# Mutations in a minibinder against a Hyphomicrobiales PIN domain-containing protein

Target, a PIN domain-containing protein from Hyphomicrobiales: MSEEPSLLLDTCAMIFIANDSKIDPQASQEISDAAYDGRLYLSPMSAWEIGIGVAKGRLNLPIAPLDFVERFIERMSAKLSAISPAILIASSNLPGSPHGDPMDRILIATARALDMVLVTRDEPILRYSRNGHLRTLAC

Starting minibinder: QDKITFFLGPRFGKSFLKNFLERNSDAELLSKKLVEIDGKTYWEYVFKEPNGRTVIVYILDEDDYLRQ

The two are predicted to dock like this:
Amino acid sequence: MSEEPSLLLDTCAMIFIANDSKIDPQASQEISDAAYDGRLYLSPMSAWEIGIGVAKGRLNLPIAPLDFVERFIERMSAKLSAISPAILIASSNLPGSPHGDPMDRILIATARALDMVLVTRDEPILRYSRNGHLRTLAC
Amino acid sequence: QDKITFFLGPRFGKSFLKNFLERNSDAELLSKKLVEIDGKTYWEYVFKEPNGRTVIVYILDEDDYLRQ
């Protein structure tokens, strides 16, 4: 049994990898290991964020949003994390009162419930992780 | 036989491959060659792990167009 944690990519991390953008070398190593080991996840909520980002003109993709997500999963051998009523409700009652966007709260709740490390460069999330309620990997 | 495949950009792909080789020094490189998939050129690396699994890594060769 693997003792290494599963990684949950936030939407920004997912896009950085897809665009072959420069990311932190330690994060690159851990993401690579997770992908190889079958421990790399993304949330269905990232598909929503990508879809709305394209619809509102905030994100520009060369292919349809659904194709982008499905190809990312295939190309990285990634998996979709669960989303459940329990996770969604837990996002409203996170310990330490994290600031922010409902999507950030759902991702935090997902990572906590499924015992994953959330891969992000969002400073509010990284700051929240200092309280010990969430494990993060800054990318 | 189990098989796992990755399609990666040049920056992440080079890092991925370096890390893979460091972690898996006993994997055997079976082939390294340029291939064309859907009009794009990739470096294809095929490895065989000691447990019999095949690992295939495609790294996009964006610099190939500069050589022409």

The structures and binding effects described here, however plausible, are computed rather than measured.

## Contacts with target Asp20 and Tyr36

The first mutant, R11N with E49D, scores level with the starting design, which remains the template (the best design so far, on which each mutant is built). Binder Asn11 keeps the backbone hydrogen bond that Arg11 makes to target Asp20 but no longer reaches target Lys22. Binder Asp49, like the longer glutamate, hydrogen-bonds to target Tyr36, while binder Asn24 loses its bond to that tyrosine.

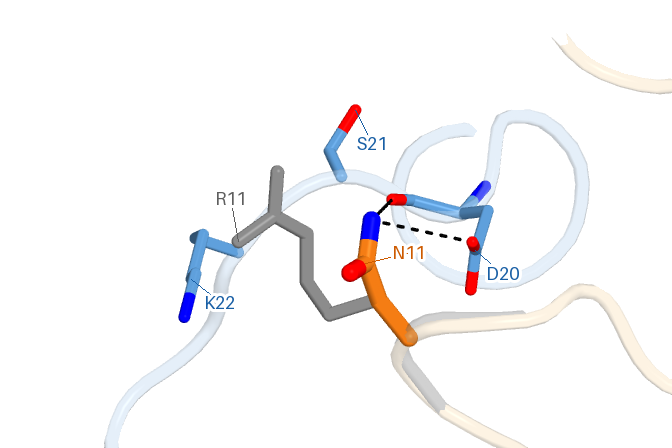
R11N beside target Asp20, Ser21 and Lys22, with the old side chain in gray, the new one in orange and target residues in blue. Only one of the repeated predictions is pictured each time, with dashes for its possible hydrogen bonds; the text follows the consensus of the predictions, so the two can differ.

Pairing E49D with Y65F makes the design more likely to bind, by the model. Binder Asp49 again holds target Tyr36 as binder Asn24 loses its bond. In the binder's second helix, Tyr65 has no steady target contact, whereas Phe65, lacking the hydroxyl, rests against target Asp20. This packing may explain the gain, though neither mutation is tested alone. Both enter the template.

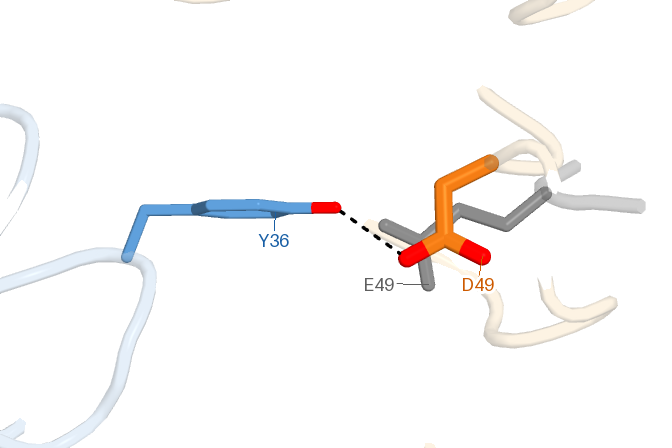
E49D beside target Tyr36.

V55A with Y58N, both in the binder's fourth strand, scores above the new template. Binder Val55 only grazes target Tyr36, yet the smaller Ala55 packs against it. Binder Ile4 also gains contact with that tyrosine, and binder Arg53 bonds to its backbone, suggesting that less bulk lets it settle closer. Binder position 58 makes no steady target contact before or after, so its contribution is unclear. Both mutations are kept.

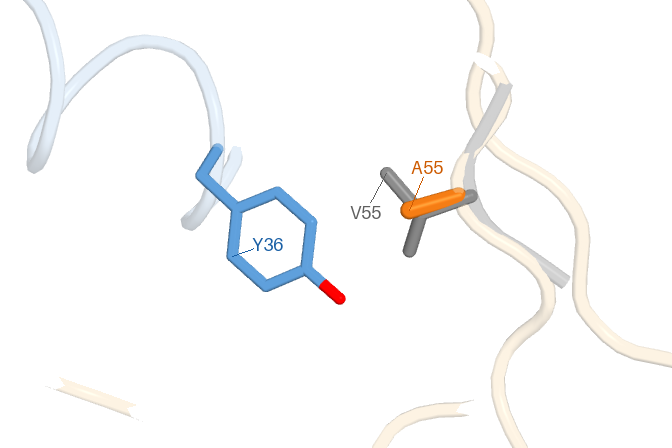
V55A next to target Tyr36.

N24D with D49K is expected to hurt considerably and is discarded. Binder Asp24 gains a hydrogen bond to target Tyr36, but binder Lys49 merely lies against the tyrosine, and the contacts recently gained there by binder Ile4 and Arg53 disappear. Unlike a carboxylate, a charged lysine cannot accept a hydrogen bond from the tyrosine hydroxyl, and an acid at position 24 appears to be no substitute.

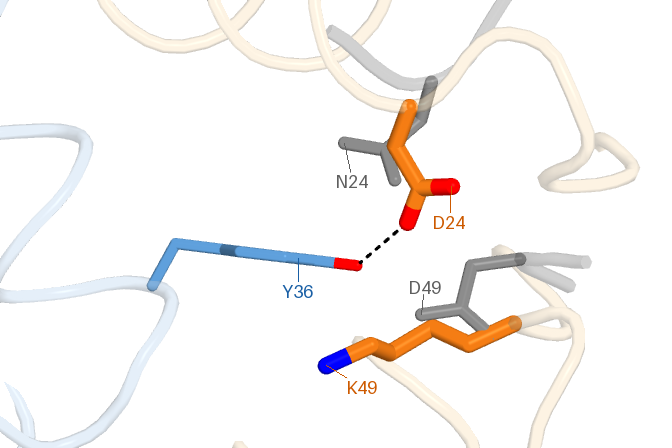
D49K and N24D around target Tyr36.

## The binder's first strand, first helix and adjoining loops

With L8H and R11N, the design scores below the template and is set aside. Binder His8 presses on target Met76, which Leu8 only brushes, and binder Asn11 again trades target Lys22 for closer contact with target Asp20. Binder Thr5, Ser15 and Asn19 lose hydrogen bonds to target Ser77, Ser28 and Asp33, respectively. A polar ring may fit poorly beside the methionine, although L8H is not isolated.

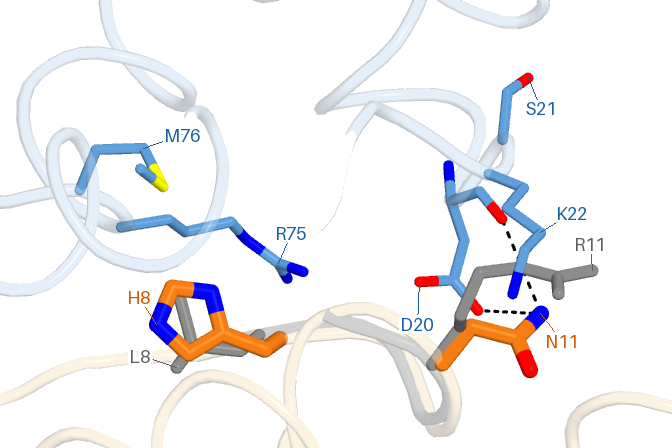
R11N and L8H with target Asp20, Lys22, Arg75 and Met76.

F7Y with N19S is expected to make little difference, so the template stands. Binder residue 7 pairs with target Arg75 backbone to backbone, which needs no particular side chain, and either aromatic residue packs against the arginine. Binder Ser19 reproduces the contact of Asn19 with target Gln29 and its hydrogen bond to target Asp33.

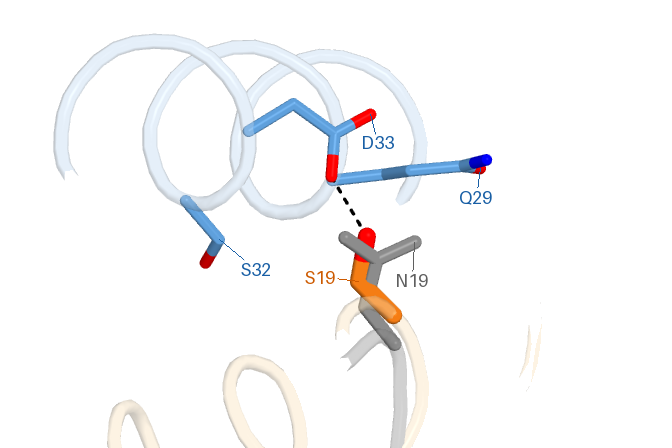
N19S near target Gln29, Ser32 and Asp33.

The loop mutations G9P and N24Y are together expected to help, and both are carried forward. Each turns a glancing contact into steady packing: binder Pro9 against target Asp20, and binder Tyr24 against target Tyr36. Proline may also stiffen the turn into the first helix, while an aromatic ring offers the target tyrosine a broader surface. The gain comes despite loss of the hydrogen bond between binder Asn19 and target Asp33.

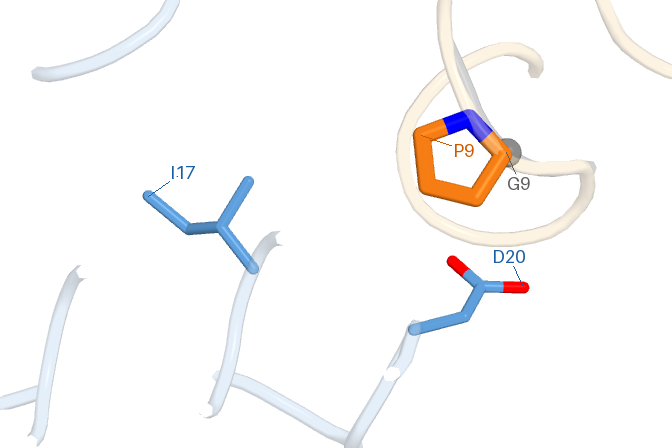
G9P beside target Ile17 and Asp20.

Combining R11N with I56T leaves the design about as likely to bind, by the model, and neither is adopted. Binder Asn11 retains the backbone bond to target Asp20, and its additional contact with that residue may offset the loss of target Lys22. Neither isoleucine nor threonine at binder position 56 steadily touches the target.

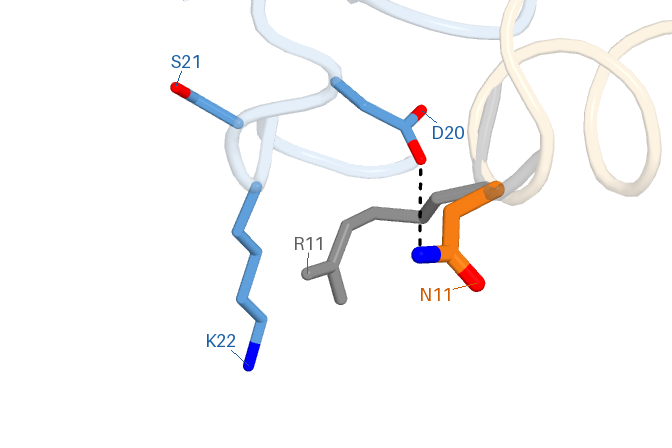
R11N with target Asp20, Ser21 and Lys22.

## The binder's sheet and nearby residues

K48R with R53K scores on a par with the template, which is retained. Both exchanges conserve positive charge. Binder Lys53 packs against target Tyr36 and bonds to its backbone just as Arg53 does, while binder position 48 forms no lasting target contact in either form.

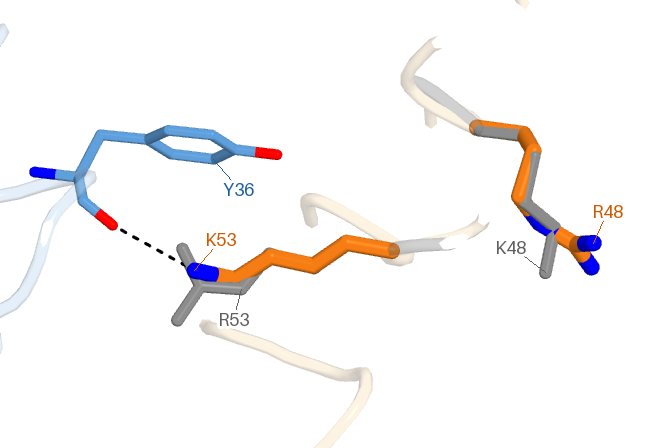
R53K and K48R, shown with target Tyr36.

The mutant carrying F6Q and P10Y is far less likely to bind, by the model, and is dropped. Binder Phe6 nestles among target Ala35, Tyr36, Met76 and Ser77, whereas Gln6 only skims target Arg75, Met76 and Ser77. Binder Tyr10 leans on target Arg75, replacing the faint contact of Pro10 with target Asp20, and the binder shifts position. Losing a well-packed nonpolar ring is a likely cause, but removing the proline at the start of the helix may also matter.

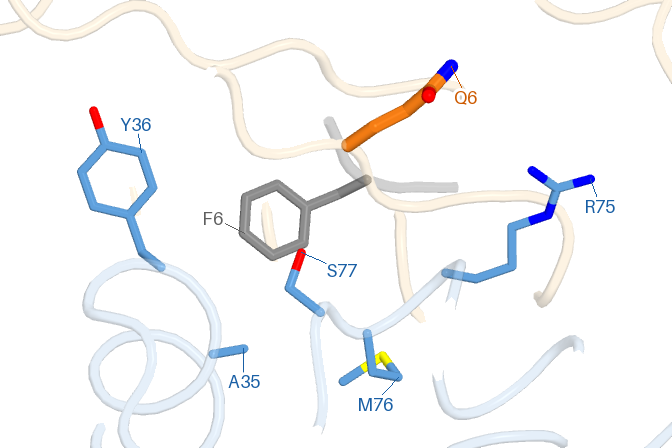
F6Q among target Ala35, Tyr36, Arg75, Met76 and Ser77.

No appreciable change is expected from R53K with D61S, and the template stays. Binder Lys53 again preserves the arginine's contacts with target Tyr36, suggesting that either long hydrogen-bond donor serves. Binder residue 61 lies in a loop with no steady target contact before or after.

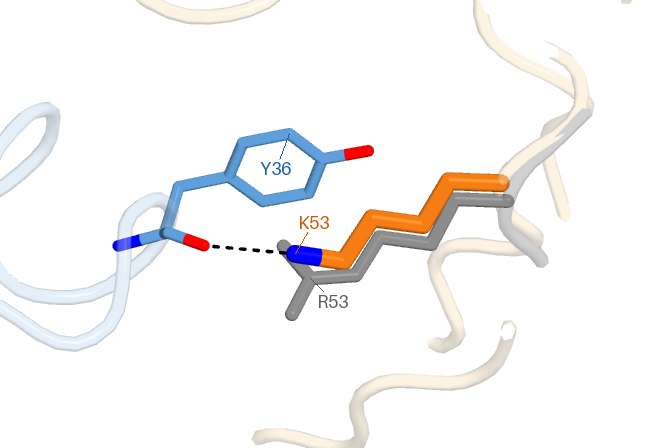
R53K beside target Tyr36.

## The binder's helices and the edges of its sheet

R11L with F16L scores far below the template and is not kept. Binder Leu11 retains the backbone bond to target Asp20 and packing with target Lys22, but its side chain cannot donate the arginine's hydrogen bond. Binder Leu16 touches target Ser32, as Phe16 does. These modest changes do not readily explain so large a drop. A nonpolar side chain among charged target residues, or the loss of aromatic bulk at position 16, could contribute.

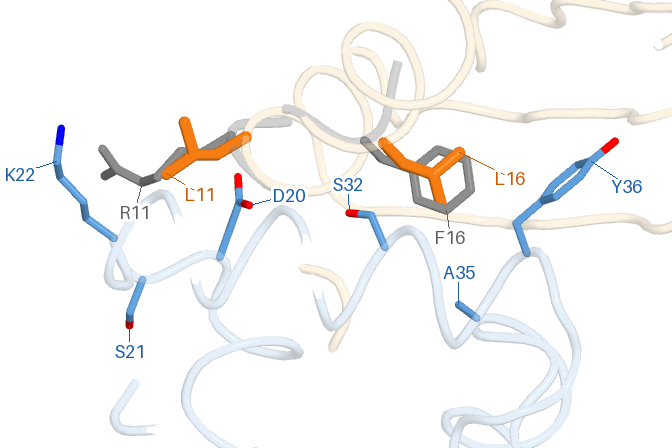
R11L and F16L with target Asp20, Lys22, Ser32 and Tyr36.

I4V with R11N is expected neither to help nor to hurt, leaving the template in place. The shorter binder Val4 keeps the contact of Ile4 with target Tyr36 but gives up target Ser77. Binder Asn11 once more engages target Asp20, consistent with a small polar residue standing in for arginine.

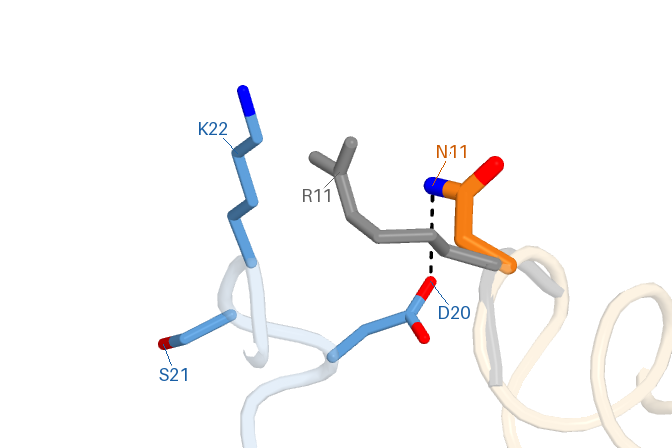
R11N near target Asp20, Ser21 and Lys22.

D49E with F65Y, which restores two starting residues, makes the design much less likely to bind, by the model. Binder Glu49 still bonds to target Tyr36 and now also packs against it, while binder Arg53 loses its bond to that residue's backbone. Binder Tyr65 stays against target Asp20 and even adds a hydrogen bond to the backbone of target Asn19. The longer acid may crowd the site, or the hydroxyl may cost more to strip of water than its bond repays. The template keeps Asp49 and Phe65.

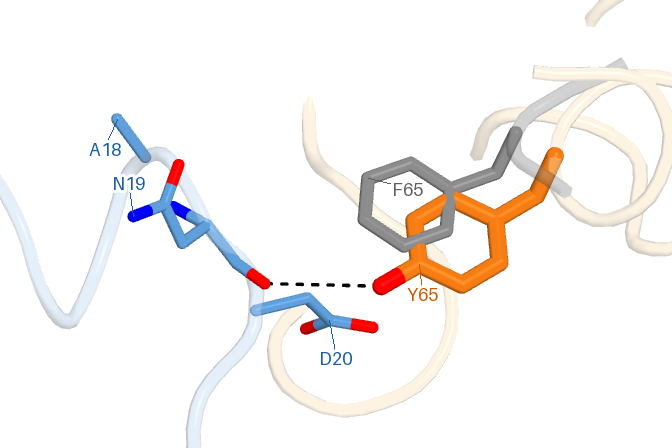
F65Y beside target Ala18, Asn19 and Asp20.

R11N with S15Q scores about the same as the template and does not replace it. Binder Asn11 forms its familiar contacts with target Asp20. Binder Gln15, although longer than serine, makes equally slight contact with target Ser28.

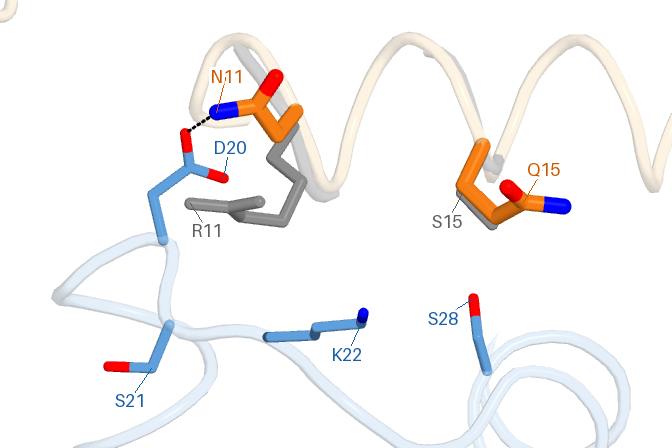
R11N and S15Q with target Asp20, Lys22 and Ser28.

I4W together with P10N is expected to hurt substantially, and neither is retained. Binder Trp4 keeps contact with target Ser77 but meets target Gly38 in place of target Tyr36. Binder Asn10 gains a backbone hydrogen bond to target Asp20, yet binder Phe65 loses its packing there and binder Arg11 leaves target Lys22. The indole may be too large for its site, or the proline may be needed to shape the start of the helix.

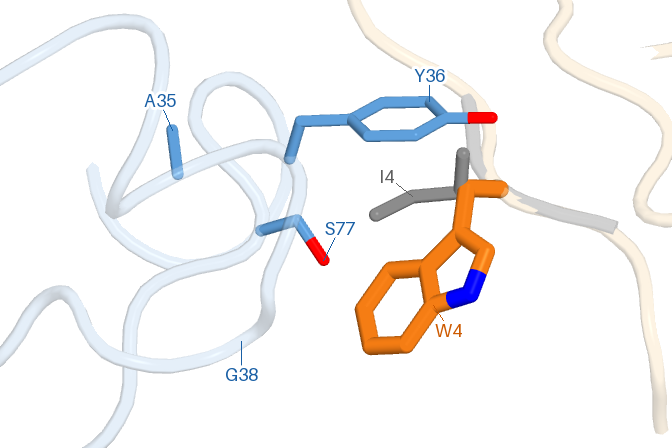
I4W near target Ala35, Tyr36, Gly38 and Ser77.

## The whole interface

The best design carries G9P, N24Y, E49D, V55A, Y58N and Y65F. It scores far above the starting design, and its interface is predicted with confidence.

Final minibinder: QDKITFFLPPRFGKSFLKNFLERYSDAELLSKKLVEIDGKTYWEYVFKDPNGRTAIVNILDEDDFLRQ

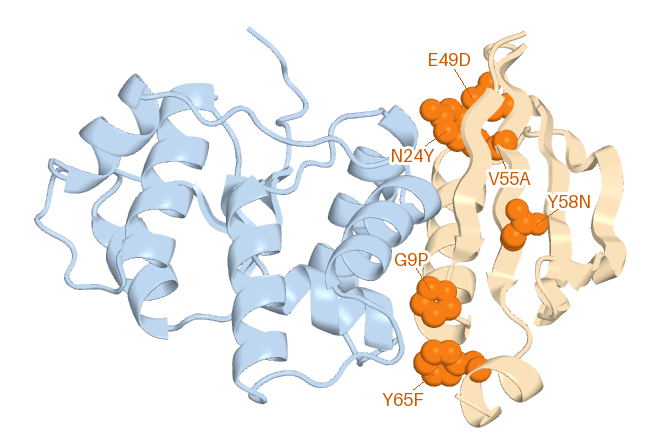
The final complex, with the target in pale blue, the binder in pale orange and side chains that differ from the start as orange spheres.

The predictions favor a binder that surrounds target Tyr36 with aromatic residues at positions 6, 20 and 24, a small alanine at 55, a short acid at 49, arginine or lysine at 53, and isoleucine or valine at 4. Near target Asp20, they favor binder Pro9 and Phe65, with arginine or asparagine at 11. Retained contacts complete the interface: binder Phe12 against target Ile17, Ile31 and Met76, the backbone of binder residue 7 paired with target Arg75, and salt bridges from binder Arg23 to target Asp33 and Asp37.

The predictions disfavor binder mutants that replace Phe6 with glutamine, remove Pro10, place tryptophan at 4 or histidine at 8, put leucines at 11 and 16, combine Asp24 with Lys49, or restore Glu49 with Tyr65. Because the mutations come in pairs, preferences at single positions remain inferences. Several disfavored mutants gain a hydrogen bond, so close, suitably sized packing around target Tyr36 and Asp20 appears a better guide to predicted binding than an added polar contact.